# Designing a nanobody against a ubiquitin-like domain

The target is a ubiquitin-like domain-containing protein from Eubacteriales.

Target sequence: MIMVDVTVPSVGRQYNFSLEEQTPISLLIAEISEVICQKEGCRLDGDSQNLHMCSRDRQCILSGGATLSQYGIENGAQLILV

Starting nanobody, numbered sequentially along the chain: QVQLVESGGALVQPGGSLRLSCAASGFTLSNYNMRWYRQAPGKEREWVAGITARTGYTSYEDSVKGRFTISRDDARNTVYLQMNSLKPEDTAVYYCAKINSILDSGEFAYWGQGTQVTVSS

Predicted complex (target, then binder):
């Protein structure tokens, strides 16, 4: 489990999540999207498969087939969901 | 009071099939992300499959992809794991998990008690 900050520009907010670093990033994106939509009473545009997770610190788009641990992402990481 | 009750675990021969059930009470199952995990003796609990709230997007760990299917019956408030082409390495206690919102703070998930699956020749 790691604690990360996820900035979601389409909502204009930042969230702190506790994530399993060994879970495929594509599932994390889908789950995070549902949590944010339920909290905000909104829908992120399109389905979650069109969203990307980016690492601010590593300045790259993370592959949905990989895990956060494979990218060496640790506690306090700054992520962006676009 | 949240409750998850797994069932359907059994002893089967390699190549066999099982369907696990996870009956939920105390919450509306379709409002939460749900996952199946498994834990073999002496190993850490590992993720197997997941299904998202509302949209029902499914995902699988690589070793079970094509063999296992997660599904949800909203009318019965139940999550299933259909397991086909079972192998000895699938032997484990299988747990259903309700993934709590991180925004609620506290624990990552609520866990069921588990159901034993044994694949042995």
């Amino acid at each position: 489990m790691i604690m990360v900050d996820v900035t979601v520009p389409s909502v204009g907010r930042q969230y702190n999540f506790s994530l399993e670093e060994q879970t495929p990033i594509s599932l994390l994106i889908a789950e995070i999207s549902e949590v944010i939509c339920q909290k905000e009473g909104c829908r992120l545009d399109g389905d979650s498969q069109n969203l990307h997770m980016c690492s601010r610190d590593r300045q790259c788009i993370l592959s949905g087939g990989a895990t956060l641990s494979q990218y060496g992402i640790e506690n306090g990481a700054q992520l962006i969901l676009v | 009071q949240v409750q998850l009750v797994e069932s359907g675990g059994a002893l089967v021969q390699p190549g066999g099939s099982l369907r696990l059930s996870c009956a939920a009470s105390g919450f509306t199952l379709s409002n939460y992300n749900m996952r199946w995990y498994r834990q073999a003796p002496g190993k850490e609990r590992e993720w197997v499959a997941g299904i998202t709230a509302r949209t029902g997007y499914t995902s699988y760990e690589d070793s079970v992809k094509g063999r296992f299917t997660i599904s949800r019956d909203d009318a019965r408030n139940t999550v299933y794991l259909q397991m086909n082409s079972l192998k000895p390495e699938d032997t484990a206690v299988y747990y259903c998990a309700k993934i709590n919102s991180i925004l609620d703070s506290g624990e990552f998930a609520y866990w069921g008690q588990g159901t034993q699956v044994t694949v042995s020749s």

None of these binders has been made or tested, and every structure and effect on binding is a prediction.

## CDR1 and CDR3

Q: What does R35P, in the binder's CDR1, do to the starting design, our first baseline?

A: It is predicted to be strongly deleterious. R35 forms salt bridges with target E20 and E31 and a hydrogen bond with target T23. With proline, no reliable binding pose emerges. Proline has no charge and restricts the backbone, and either could be responsible.

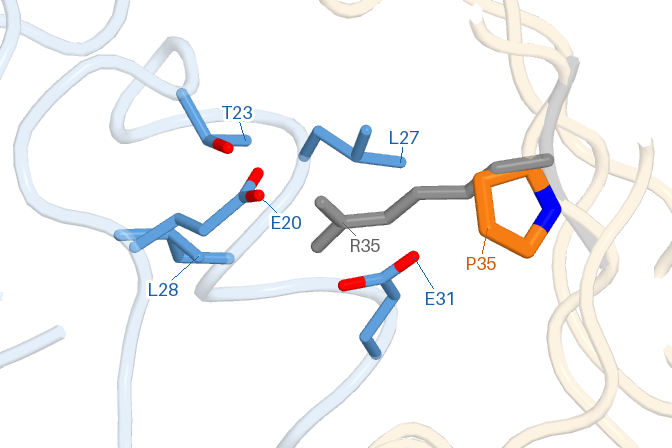
R35P laid onto the baseline pose near target E20, T23 and E31, with the old side chain gray, the new one orange and target residues blue. Each close-up shows one of several predicted models, with close polar atoms joined by dashes; the text follows the consensus of the predictions, so the two can differ.

Q: How does proline fare in CDR3, as I102P?

A: This mutation is expected to enhance affinity, and it enters the baseline. Isoleucine rests against target F17. Proline keeps that contact, adds target V35 and forms a main-chain hydrogen bond with the backbone of target S18, while binder R35 gains packing against target T23. The rigid ring may shape the loop to suit this hydrophobic patch.

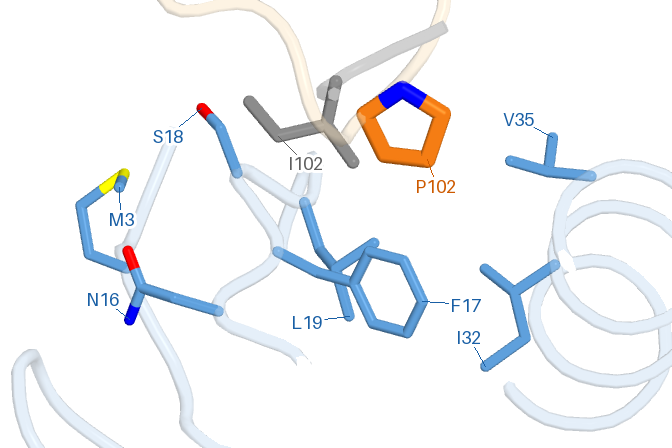
I102P beside target F17, S18 and V35.

Q: What happens next door in CDR3, with L103Y?

A: The variant is inferior by the score, so leucine stays. L103 lies against target Y15, F17 and V35. Tyrosine trades F17 for packing and a hydrogen bond with target K39, and binder P102 loses its bond to target S18. The new polar contact apparently does not repay the cost of accommodating tyrosine.

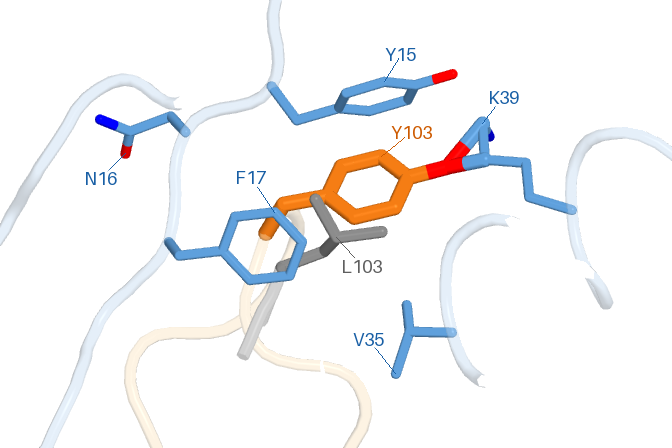
L103Y among target Y15, F17, V35 and K39.

Q: Back in CDR1, how does R35K compare with the baseline?

A: It is expected to be a far weaker binder, and no dependable complex is modelled. Lysine keeps the positive charge, so charge alone seems insufficient. Arginine's broad guanidinium group can donate hydrogen bonds in several directions, which probably lets it join target E20, T23 and E31 as a single amino group cannot.

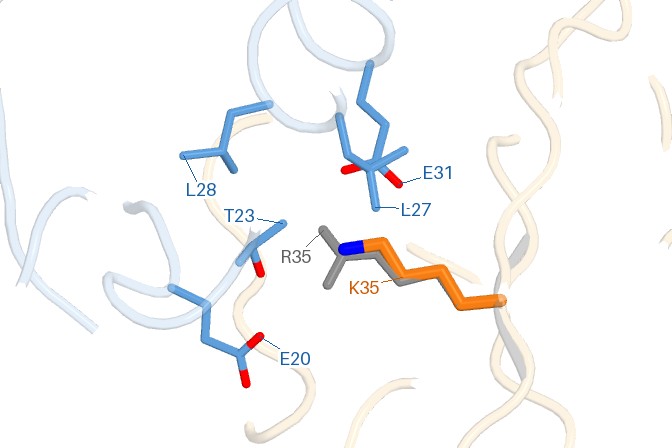
R35K laid onto the baseline pose near target E20, T23 and E31.

Q: And lysine in CDR3, as F108K?

A: Affinity is expected to be reduced. Phenylalanine sits against target M1 and E20, whereas lysine finds no lasting partner, despite the negative charge of E20. Binder P102 also loses its bond to target S18, and binder L103 leaves target V35, suggesting that F108 helps position the rest of the loop.

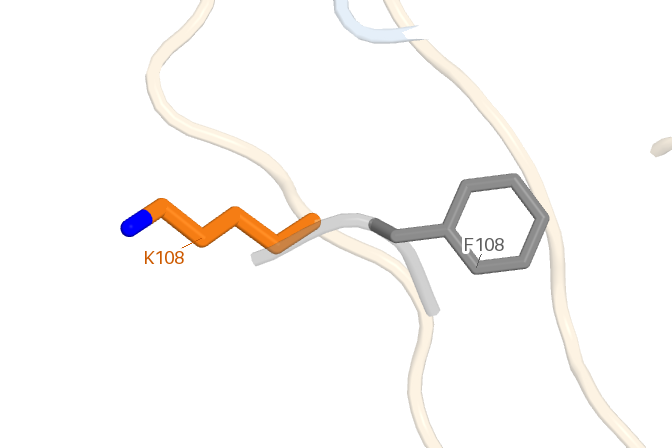
F108K with the old binder laid onto the new pose and no target residue close enough to draw.

Q: What follows when P102E puts an acid into CDR3?

A: The change is predicted to be deleterious. Glutamate forms a salt bridge with target K39 but gives up target F17, V35 and S18. Elsewhere, binder R54 approaches the like-charged target R43, and binder R35 and L103 lose packing against target T23 and V35, respectively. Binder Y57 picks up target L27, but the gains seem too small to replace proline's nonpolar fit.

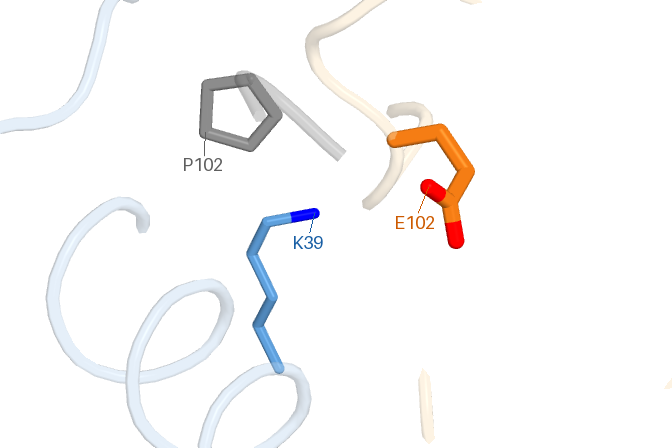
P102E near target K39, with the old binder laid onto the new pose.

Q: What should we expect from N33K, in CDR1?

A: It is far inferior by the score. N33 nestles against target E31 and hydrogen-bonds to its backbone, while the lysine variant has no convincing pose. A positive charge might look attractive beside glutamate, but the long side chain probably cannot reproduce this close approach.

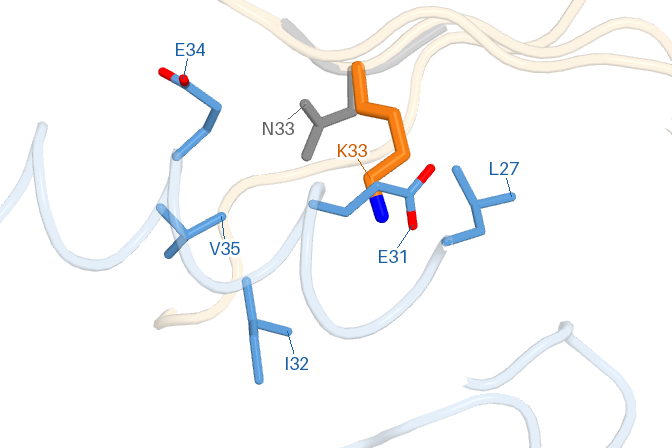
N33K laid onto the baseline pose near target E31, E34 and V35.

## CDR2 and the loops beside it

Q: Turning to CDR2, what does S59W do?

A: It is expected to reduce affinity. Serine touches target L27, and tryptophan extends this to target S26 and A30, with a hydrogen bond to S26. However, binder Y57 loses target A30, and binder P102 and L103 lose their links to target S18 and F17, respectively. The large ring may win local contacts by shifting the rest of the interface.

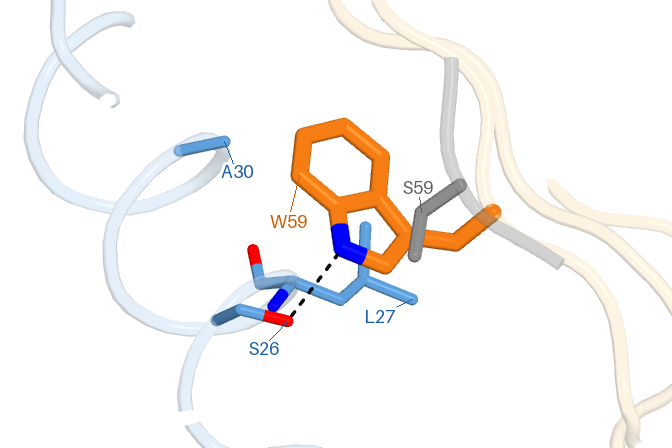
S59W beside target S26, L27 and A30.

Q: How does a neutral amide serve in CDR1, with R35N?

A: This trial gives what is expected to be a much weaker binder, with no trustworthy pose. Asparagine can form hydrogen bonds, but it is short and uncharged, so it cannot replace the salt bridges to target E20 and E31.

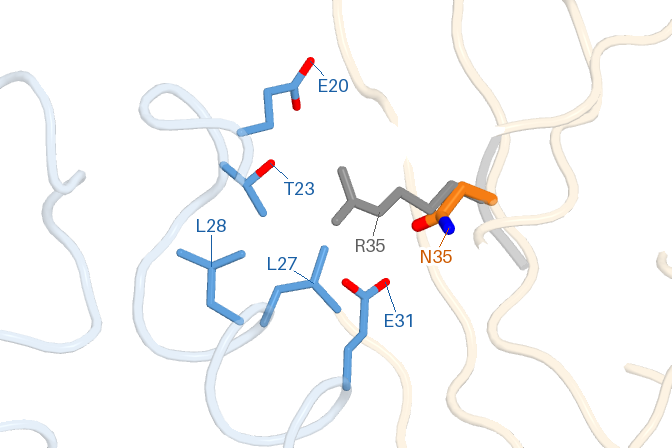
R35N laid onto the baseline pose near target E20, T23 and E31.

Q: What about the same exchange in CDR2, R54N?

A: It is predicted to be neutral, and the baseline keeps arginine. R54 forms a salt bridge with target E34 and touches target Q38. Asparagine instead lies against E34 and hydrogen-bonds to it. Binder T55 loses its own bond to E34, while binder Y57 gains target L27. This salt bridge appears replaceable.

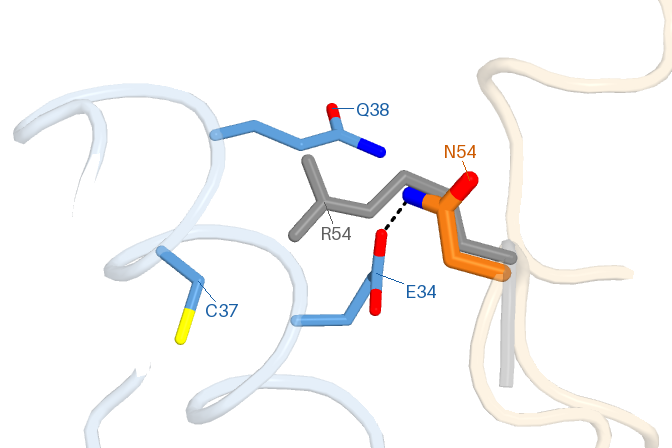
R54N beside target E34, C37 and Q38.

Q: Where does P102T, in CDR3, stand against the baseline?

A: It is inferior by the score. Threonine retains the contact with target F17 and the backbone bond with target S18, but loses target V35. That hydrogen bond alone therefore seems unable to explain proline's advantage, which may lie in its rigidity or its extra packing.

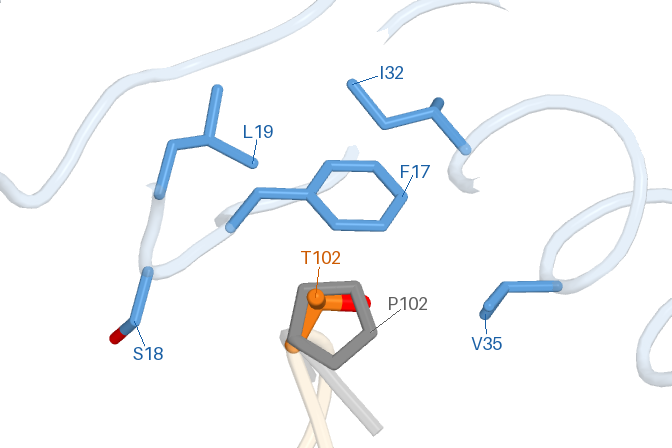
P102T beside target F17, S18 and V35.

Q: What is the effect of S59R, in CDR2?

A: The mutation is predicted to be deleterious. Both serine and arginine touch target L27, so the contacts do not explain the result. Taken with S59W, it suggests that a small residue suits this position.

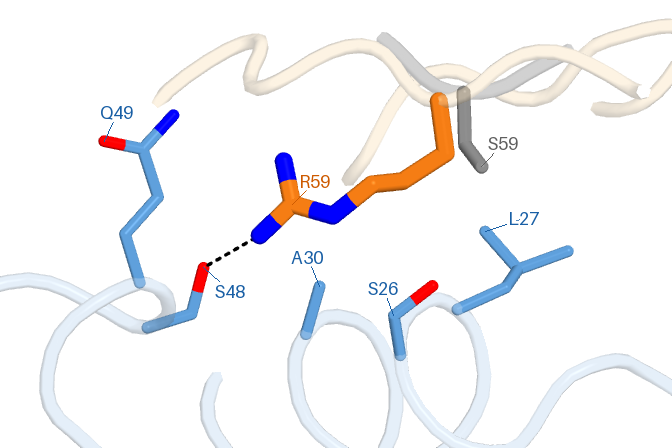
S59R near target S26, L27, A30 and Q49.

## Positions 108 and 33

Q: How does a different ring perform in CDR3, with F108H?

A: It is expected to reduce affinity sharply. Where phenylalanine leans on target M1 and E20, the histidine variant cannot be placed with confidence. Its smaller, more polar ring may be a poor partner for methionine and the carbon stem of glutamate.

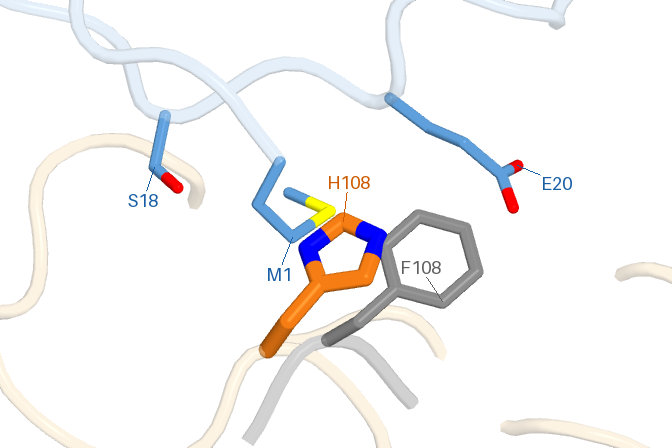
F108H near target M1, S18 and E20.

Q: What if N33G removes a CDR1 side chain altogether?

A: The variant is expected to be a weaker binder. Glycine gives up both the hydrogen bond and the packing at target E31. The backbones of binder A53 and R54 form new hydrogen bonds with target E34, apparently without making up the difference. The penalty is smaller than for lysine, perhaps because a gap is easier to tolerate than crowding.

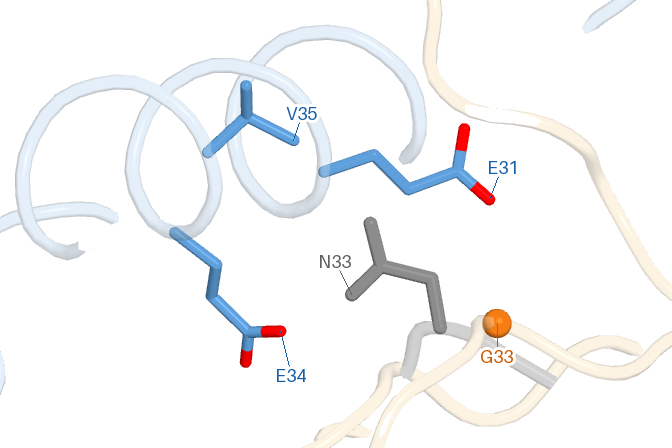
N33G near target E31, E34 and V35.

Q: F108Y adds a hydroxyl to the CDR3 ring. What is the result?

A: The design is far inferior by the score. Tyrosine still meets target M1 and E20, and the only loss is the packing of binder R35 against target T23. The contacts do not account for so large a drop, though a hydroxyl shielded from water could be costly.

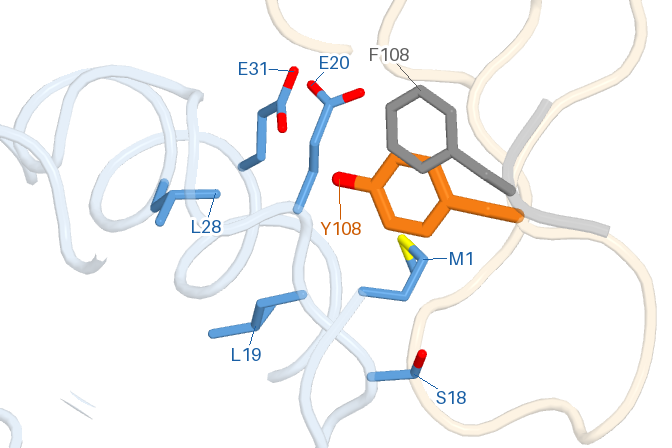
F108Y among target M1, E20, L28 and E31.

Q: How does a hydrophobic residue do in CDR1, as N33L?

A: It is predicted to be highly deleterious, and no reliable pose is found. Leucine resembles asparagine in shape but is somewhat bulkier, and its side chain cannot hydrogen-bond to the backbone of target E31. It may cover that polar group without offering it a partner.

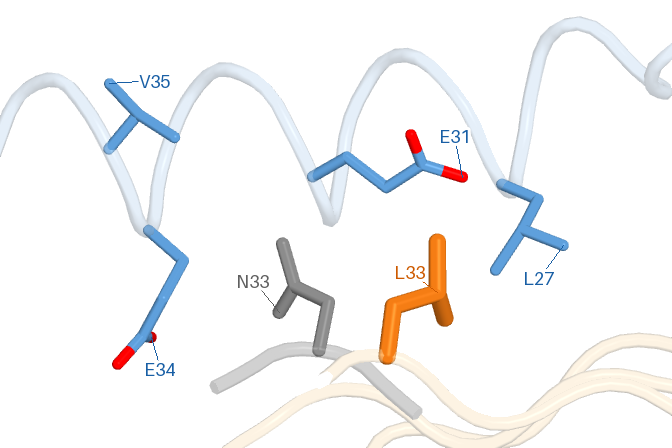
N33L near target L27, E31, E34 and V35.

Q: And a branched hydrophobic residue in CDR3, with F108V?

A: A large reduction in affinity is expected, and the modelled complex is too uncertain to interpret. Valine is probably too short to reach target M1 and E20 as phenylalanine does. The baseline still carries only I102P.

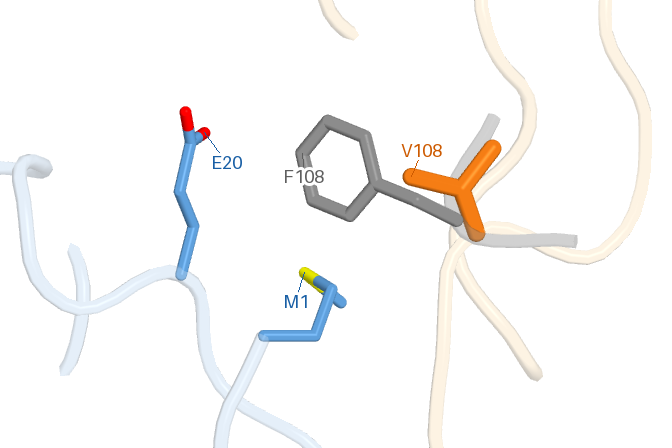
F108V near target M1 and E20.

## Along the target helix

Q: What comes of removing a methyl group in CDR2, with T55S?

A: The mutation is predicted to be beneficial and joins I102P in the baseline. Threonine hydrogen-bonds to target E34 and packs against it, whereas serine only grazes it. The contacts leave the gain unexplained, although a smaller residue might let the loop settle more easily.

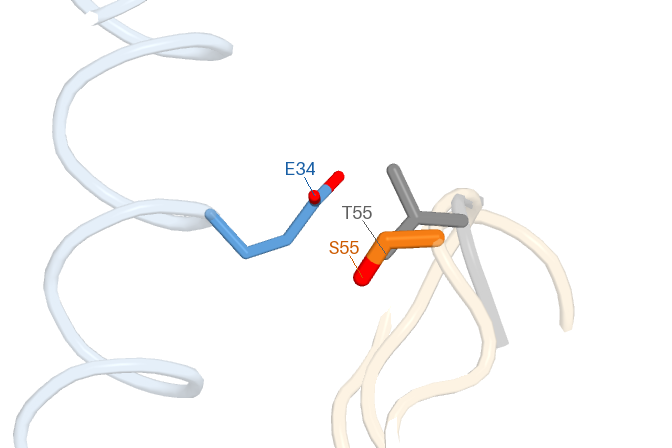
T55S beside target E34.

Q: How does L103F, in CDR3, compare with this baseline?

A: It is superior by the score and is kept. Leucine here touches target Y15, F17, V35 and K39, and phenylalanine retains all but F17. Binder N33 gains target E34, while binder R35 loses packing against target T23 and binder P102 loses its bond to target S18. The contacts give no clear reason, but the flat ring may fill the patch better. Tyrosine reaches the same residues yet is predicted to be deleterious, which points to its hydroxyl, although that trial lacks T55S.

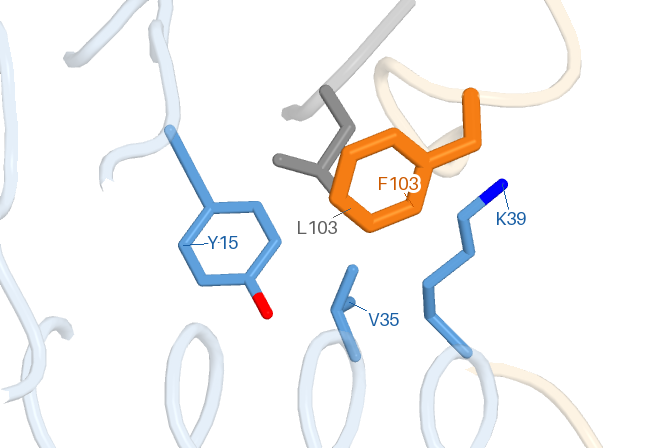
L103F beside target Y15, V35 and K39, with the old binder laid onto the new pose.

## The whole interface

The best design is I102P/T55S/L103F, which is expected to be a far stronger binder than the start and has a confidently predicted interface.

Final sequence: QVQLVESGGALVQPGGSLRLSCAASGFTLSNYNMRWYRQAPGKEREWVAGITARSGYTSYEDSVKGRFTISRDDARNTVYLQMNSLKPEDTAVYYCAKINSPFDSGEFAYWGQGTQVTVSS

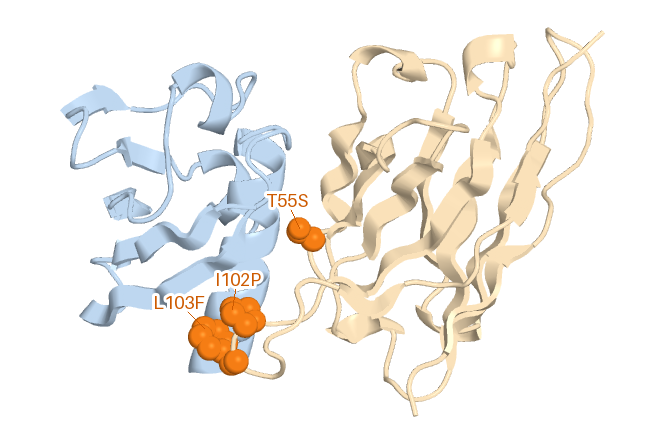
The whole final complex, with the target pale blue, the binder pale orange and the side chains of I102P/T55S/L103F as orange spheres.

What does this target want from a binder? The predictions favor precise polar partners in CDR1: arginine at 35 to span target E20 and E31, and asparagine at 33 to meet the backbone of E31. Every replacement tried at either position is predicted to be deleterious.

In CDR3 they favor nonpolar rings: proline at 102 against target F17 and V35, phenylalanine at 103 against target Y15, V35 and K39, and phenylalanine at 108 against target M1 and E20. In CDR2 they favor serine at 55 and 59, and accept arginine or asparagine at 54, facing target E34. Binder Y57 and framework W47 both cover target L27, and framework Y37 hydrogen-bonds to target E20, but no trial probes their importance.

The predictions argue against charged or polar replacements in CDR3, a smaller side chain at 108 and bulk at 59, even where a mutation brings a new hydrogen bond or salt bridge.